Student: The target is a CENP-V/GFA domain-containing protein from Enterococcus, with this sequence: MDVSGSCLCGKVTINLTGVAKEITVCHCSLCQKFHGGPMFALAPCAEDQIALQGAKWLRRYDSSEWAQRGFCSQCGSSLFFYLKEAHTYFFAAGLFGNLPEAVLTEEIYTKDQPHFYHFAEPTTRWQKLQNP

The starting antibody Fv is: VH: QVQLVQSGAEVKKPGSSVKVSCKASGGTFLGSQISWVRQAPGQGLEYLGYILVFYQFPRYNQKFKGRVTITADKSTSTAYMELSSLRSEDTAVYYCARGFFDEPSSEYMAYWGQGTMVTVSS VL: DVVMTQSPLSLPVTLGQPASISCRSSQSLLTDSGDTNLYWFQQRPGQSPRRLIYKVSNLDSGVPDRFSGSGSGTDFTLKISRVEAEDVGVYYCMQSYTGQPTFGQGTKLEIK

In silico complex, binder last:
Amino acid sequence: MDVSGSCLCGKVTINLTGVAKEITVCHCSLCQKFHGGPMFALAPCAEDQIALQGAKWLRRYDSSEWAQRGFCSQCGSSLFFYLKEAHTYFFAAGLFGNLPEAVLTEEIYTKDQPHFYHFAEPTTRWQKLQNP
Amino acid sequence: QVQLVQSGAEVKKPGSSVKVSCKASGGTFLGSQISWVRQAPGQGLEYLGYILVFYQFPRYNQKFKGRVTITADKSTSTAYMELSSLRSEDTAVYYCARGFFDEPSSEYMAYWGQGTMVTVSS
Amino acid sequence: DVVMTQSPLSLPVTLGQPASISCRSSQSLLTDSGDTNLYWFQQRPGQSPRRLIYKVSNLDSGVPDRFSGSGSGTDFTLKISRVEAEDVGVYYCMQSYTGQPTFGQGTKLEIK
Repeated sequence: MDVSGSCLCGKVTINLTGVAKEITVCHCSLCQKFHGGPMFALAPCAEDQIALQGAKWLRRYDSSEWAQRGFCSQCGSSLFFYLKEAHTYFFAAGLFGNLPEAVLTEEIYTKDQPHFYHFAEPTTRWQKLQNP
Repeated sequence: QVQLVQSGAEVKKPGSSVKVSCKASGGTFLGSQISWVRQAPGQGLEYLGYILVFYQFPRYNQKFKGRVTITADKSTSTAYMELSSLRSEDTAVYYCARGFFDEPSSEYMAYWGQGTMVTVSS
Repeated sequence: DVVMTQSPLSLPVTLGQPASISCRSSQSLLTDSGDTNLYWFQQRPGQSPRRLIYKVSNLDSGVPDRFSGSGSGTDFTLKISRVEAEDVGVYYCMQSYTGQPTFGQGTKLEIK
């Protein structure tokens, strides 16, 4: 998929090329706090797939030794999860509108999933990123 | 204990392909980043690419664009590197290296396989 | 590409004496988060590489504390306070700042 999106205020705009259609939902406690719910993550993107405008409004938070989370400093919109060593970005799906080709296929960290929601979509569910 | 065991030595003709395996044990295979690095005789280390196993997301050094393919089989805990259109200068020892997303200090090239010698000669 | 330049390329050392290996990058390796993506590897004769140090100065588990790393920006150093016979091998620095990791040429450490 080639997709375009923005933060709520529009100061950060993002264009992604060659993104796979599969959506992963992360239920981990950090995603719950950062996003106000589970993260609906687009498939991974490398730096050469990303064109970002409004970089002066992008703020990065080191959520661990191995990861960052990006957000808009003007409106607070959650933008991405970033793996530092892999140089790999996972953008929040909601930034890009409807995404008519996207399919929810995976749920991760279901051990942290709040009991008050479940998805109707047929997904593969993982308690963590571990072998069953 | 984390261990990476690679397939045996290969002798190949120019223009052919080679596929090297890397079987992982210990730790969480799904949470792995598996990288491939080669070393020509008497030379230094050269990066080829990696795969994020869970996401099945490979990335390659642009020097090898179109010749290298990196895959992972979740069911056998095995990663593969295939190099096509072989030339004599591809003669090298090929290593796999493993990191883990959720282990601080172990997230990048922390564990190495024993290496696989690939000889390309007519 | 970020070019990593090591010196010296050959380092003969008397057993029990200190050793120092320099690594210079063609551009700063400092990320926006303040991390510096500089690594050191050891390759003993006939063996696979072994990671010694991650992010400039952090020793991997099981690496003796006679090893240390330092530096910033473009200039980095690996030190061994007292060289032992088991330290013979080739040492590589590596950057991962750009997502296209590159290695230094290697420094061969020998006991003279």

Tutor: All the structures and binding effects here are computed, so they remain estimates until experiments confirm them.

Student: Numbering each chain sequentially, what does VH Y55->F/R59->T in CDR-H2 do?

Tutor: It is predicted to destabilize the complex severely. In the parent, the best design so far, VH Y55 rests against target P44 and F90, while VH R59 touches target A46 and forms a salt bridge with target D48. Threonine cannot supply that charge, which may matter, but the candidate cannot be placed reliably and either substitution could be responsible.

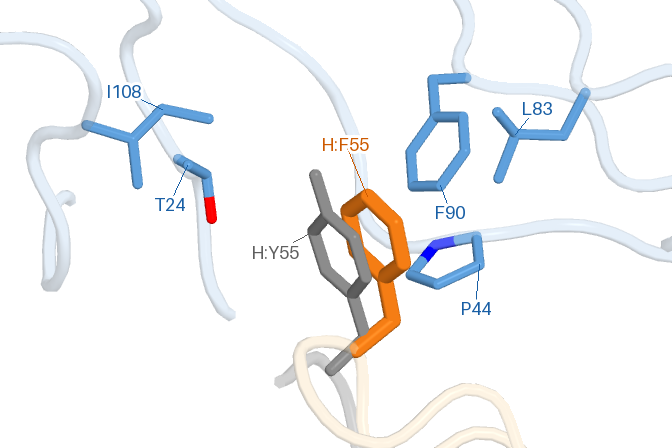
VH Y55->F overlaid on the parent's pose near target P44 and F90, with the old side chain gray, the new one orange and target residues blue. Throughout, dashed lines are the polar contacts of just the one model drawn; some don't hold up in repeat predictions, and the text doesn't count them.

Student: What about VH Y55->W?

Tutor: Predicted affinity is far lower, so the parent stays. Tryptophan is bulkier than tyrosine and lacks its hydroxyl, but with no dependable pose, its fit against target P44 and F90 cannot be judged.

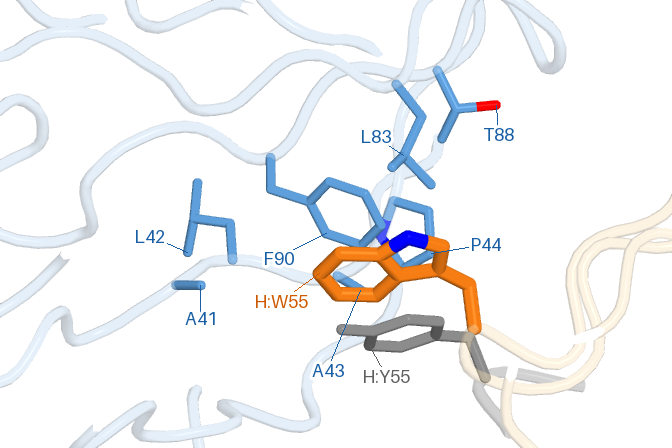
VH Y55->W overlaid on the parent's pose near target P44, L83, T88 and F90.

Student: And next door, VH F54->I?

Tutor: This candidate is predicted to bind more weakly. The parent's phenylalanine nestles among target E106, I108, W126 and L129. A smaller, branched side chain may cover that largely hydrophobic patch less well, though the new pose is too uncertain to show it.

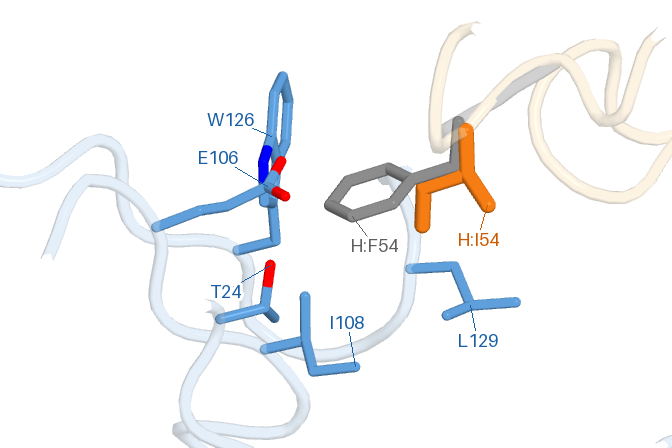
VH F54->I with target E106, I108, W126 and L129.

Student: How does VH Y55->W/VL D35->Y fare?

Tutor: Predicted affinity increases greatly, and this becomes the parent. VH W55 meets target P44 and F90, as tyrosine does. In CDR-L1, VL D35 has a salt bridge to target K84 but sits near the negative target D62. VL Y35 removes that charge and leans against target K84 instead. Elsewhere, VL K55 loses its salt bridge to target E85.

Since the tryptophan alone fares badly, VL Y35 makes the difference here, plausibly by relieving repulsion and offering a ring to the lysine's hydrocarbon stem.

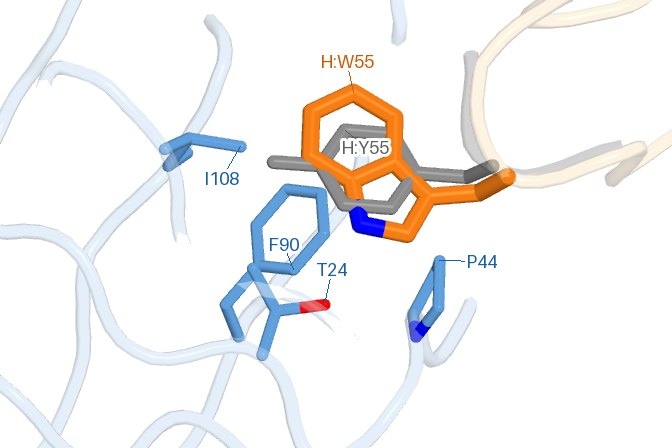
VH Y55->W with target T24, P44, F90 and I108.

Student: What happens with VH F57->V/D102->Q?

Tutor: The pair is predicted to bind far worse. In the parent, VH F57 of CDR-H2 covers target P44, C45, A46 and T88. VH D102 of CDR-H3 lies against target W66, hydrogen-bonds to it through the backbone, and also bonds to target Y109.

The candidate adopts another pose, with VH V57 at target P132 and VH Q102 against target W126, hydrogen-bonding to the backbone of target Q127 and K128. Losing the broad ring may undermine the original arrangement, but neither substitution is isolated.

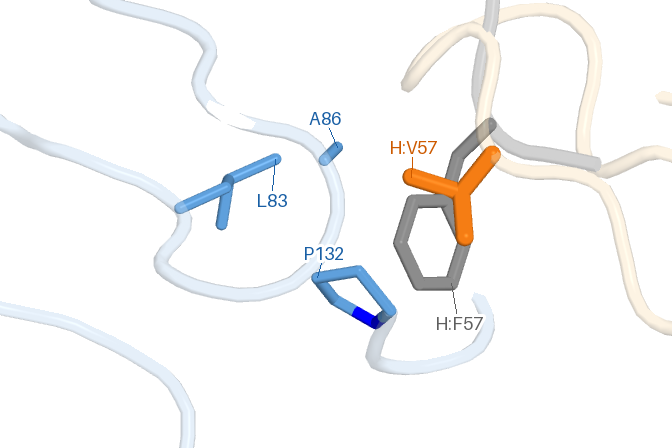
VH F57->V with the parent overlaid on the new pose, near target L83, A86 and P132.

Student: What does VL G99->A in CDR-L3 do?

Tutor: It is predicted to stabilize the complex and is carried forward. Glycine only grazes target H87, whereas alanine sits snugly against it. The added methyl probably fills a small gap, and it may also stiffen the loop.

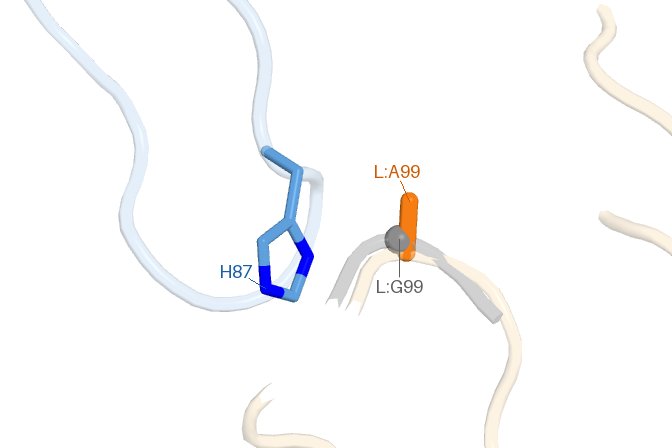
VL G99->A beside target H87.

Student: And VL Y97->W in the same loop?

Tutor: Predicted affinity decreases. Either residue hydrogen-bonds to target H87 through its backbone, so the larger ring brings no evident benefit. VH T28 even gains a hydrogen bond to the backbone of target N131, leaving the decline unexplained by the contacts.

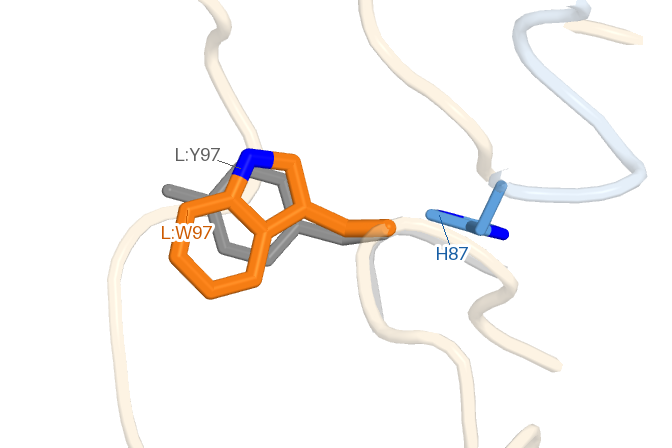
VL Y97->W beside target H87.

Student: How about VH G31->R/Y108->L?

Tutor: This candidate is predicted to bind more tightly and becomes the parent. VH position 31, in CDR-H1, only brushes target L129 before and after. In CDR-H3, VH Y108 lies against target E85, which leucine hardly reaches.

VH F54 also loses contact with target E106, and hydrogen bonds disappear between VH D102 and target Y109 and between VL K55 and the backbone of target E65. These losses do not account for the gain, and neither substitution can take the credit alone.

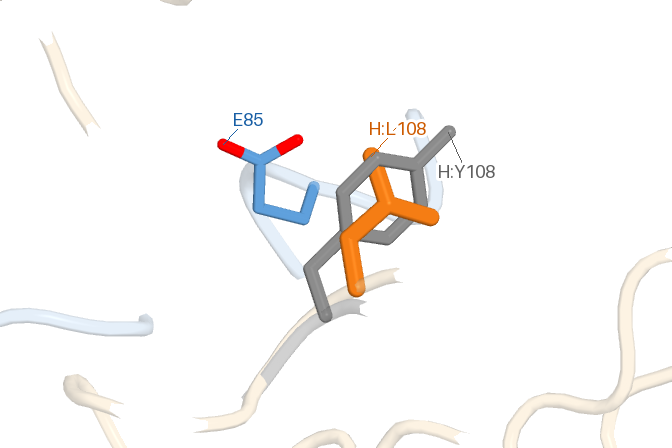
VH Y108->L beside target E85.

Student: What is the effect of VH D102->G?

Tutor: Predicted affinity is essentially unchanged, and the parent is retained. Glycine gives up the backbone hydrogen bond and most of the contact with target W66. Meanwhile, VH R31 settles against target L129 and VL D32 gains a hydrogen bond to target Q68, which may compensate.

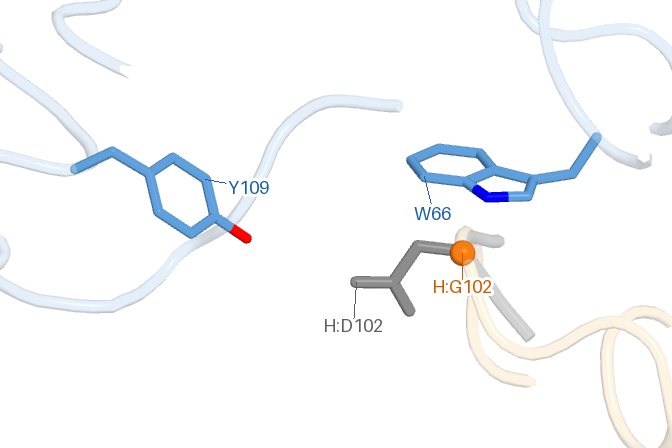
VH D102->G with target W66 and Y109.

Student: And the reversion VL Y35->D?

Tutor: It is predicted to bind much more weakly. The ring lying against target K84 is gone, and no trustworthy pose emerges. This single substitution supports the earlier inference that tyrosine suits the site better than a negative charge near target D62, at least with VH W55 present.

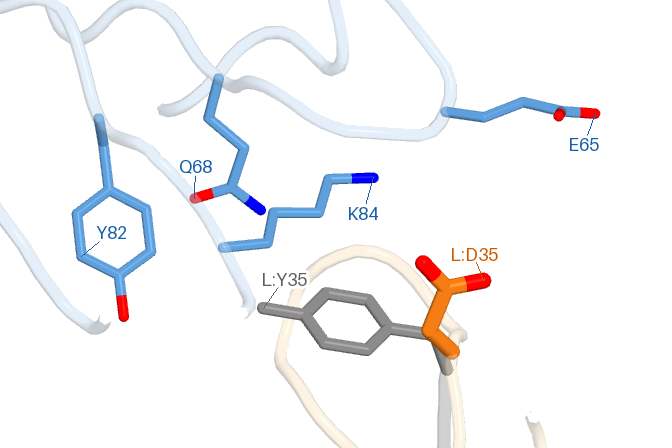
VL Y35->D overlaid on the parent's pose near target E65, Q68, Y82 and K84.

Student: What comes of VH F57->L/VL Y97->F?

Tutor: Predicted affinity decreases sharply. VH L57 still reaches target P44 but no longer C45, A46 or T88, while VL position 97 has only a glancing contact with target H87 either way. VH Y50 loses its hydrogen bond to target T88, and VH R59 trades its salt bridge with target D48 for a hydrogen bond to target Q49. VH W55 does gain contact with target L83.

The disruption centers on CDR-H2, which points toward the leucine without proving it responsible.

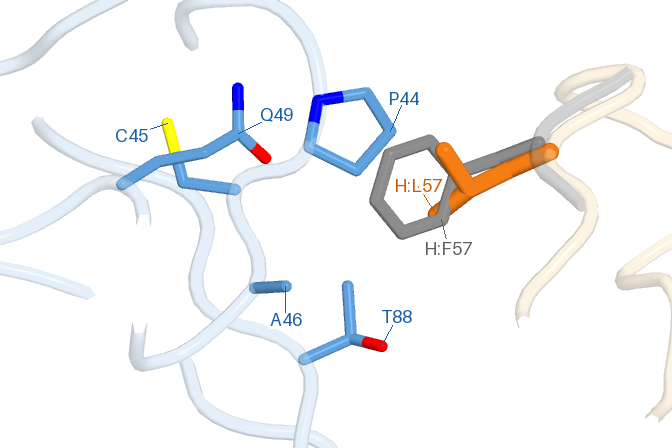
VH F57->L with target P44, C45, A46, Q49 and T88.

Student: How does VH F57->H/VL S33->T compare with the parent?

Tutor: It is predicted to bind worse. In CDR-L1, VL T33 keeps serine's hydrogen bond to target Q68 and adds both a hydrogen bond and close contact with target D62. VH H57, however, retains only target P44 from the phenylalanine's patch. Its smaller, more polar ring may cost more than the threonine offers, although their effects cannot be separated.

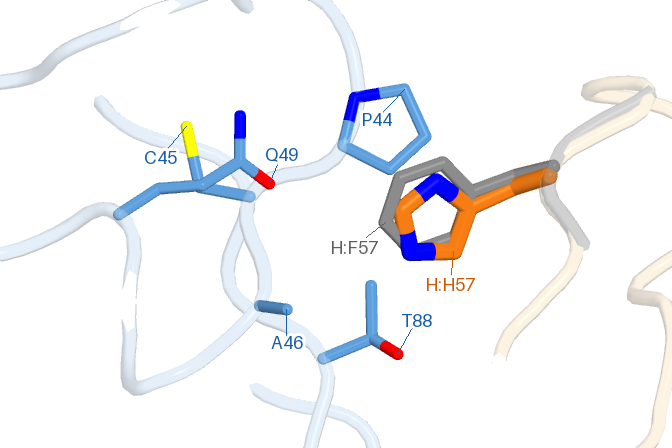
VH F57->H with target P44, C45, A46, Q49 and T88.

Student: What about VL S96->G in CDR-L3?

Tutor: That substitution is predicted to destabilize the complex. The backbone hydrogen bond to target H87 survives, but the bond to target E85 goes with the hydroxyl. VL K55 regains its salt bridge to target E85 and VH W55 touches target L83, apparently without making up the loss. A small hydrogen-bond donor seems well suited to this carboxylate.

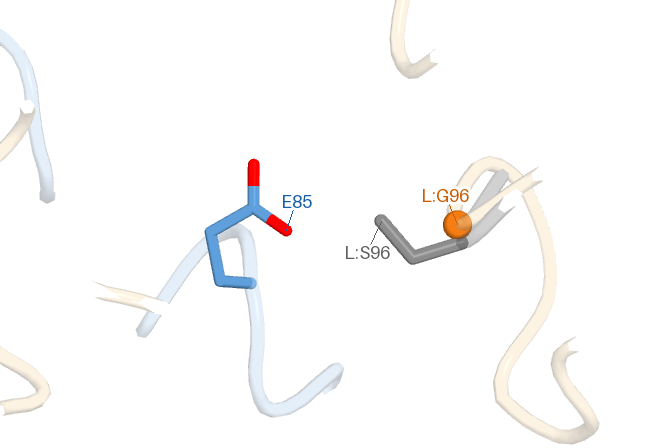
VL S96->G beside target E85.

Student: And VH E107->M/VL N37->R?

Tutor: The candidate is predicted to bind about as well as the parent, which stays. In CDR-H3, methionine preserves the contacts with target W66 and E85 while removing a negative charge beside the latter. In CDR-L1, VL N37 scarcely reaches target E85 and H87, whereas arginine lies along target K84 and hydrogen-bonds to its backbone and to target H87. VH R31 and W55 also gain contact with target L129 and L83, respectively.

This all looks favorable, so the contacts do not explain the flat result. Confining long, flexible side chains may carry an offsetting cost.

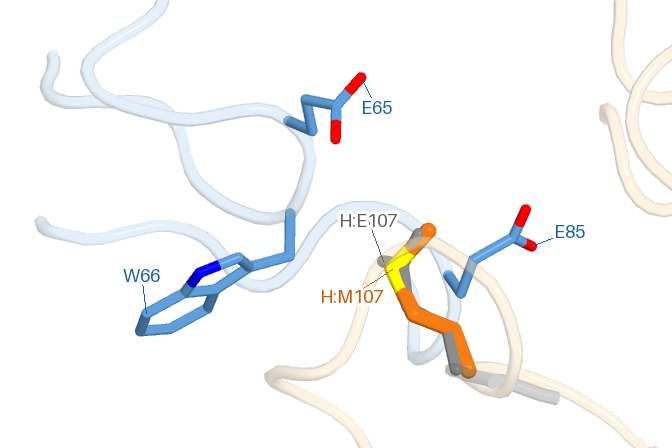
VH E107->M with target E65, W66 and E85.

Student: Which design ranks highest overall?

Tutor: The one carrying VH G31->R/Y55->W/Y108->L and VL D35->Y/G99->A. It is predicted to bind far better than the start, with a confidently modelled interface. Its sequence is: VH: QVQLVQSGAEVKKPGSSVKVSCKASGGTFLRSQISWVRQAPGQGLEYLGYILVFWQFPRYNQKFKGRVTITADKSTSTAYMELSSLRSEDTAVYYCARGFFDEPSSELMAYWGQGTMVTVSS VL: DVVMTQSPLSLPVTLGQPASISCRSSQSLLTDSGYTNLYWFQQRPGQSPRRLIYKVSNLDSGVPDRFSGSGSGTDFTLKISRVEAEDVGVYYCMQSYTAQPTFGQGTKLEIK

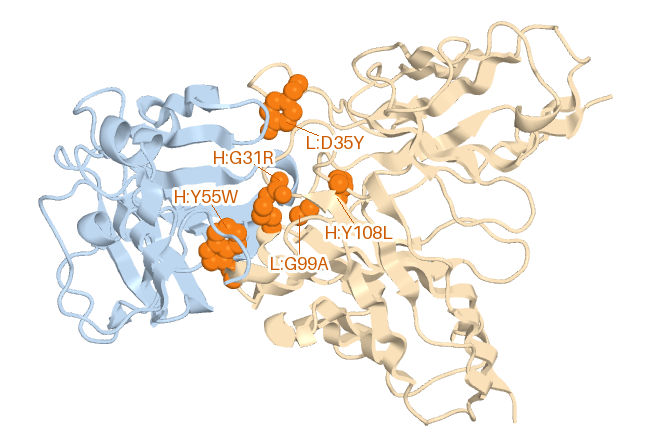
The whole final complex, with the target pale blue, the binder pale orange and side chains that differ from the start as orange spheres.

Student: So what does this target want from a binder?

Tutor: The predictions favor an aromatic CDR-H2, with VH F54 against target I108, W126 and L129, and VH F57 across target P44, C45, A46 and T88. VH W55 covers target P44 and F90, though it is not shown to improve on tyrosine. Around these rings, VH Y50 hydrogen-bonds to target A86 and T88, and the positive VH R59 pairs with target D48.

On the other chain, they favor tyrosine at VL 35 against target K84, alanine at VL 99 against target H87, and a hydroxyl at VL 96, which joins VL Y39 in bonding to target E85. VH 102 and 107 appear more tolerant.

They argue against aspartate at VL 35 alongside VH W55, glycine at VL 96, tryptophan at VL 97, and smaller side chains at VH 54 or 57, although the evidence at VH 57 comes only from paired substitutions. Preserving the aromatic coverage looks more useful for predicted affinity than simply adding polar contacts.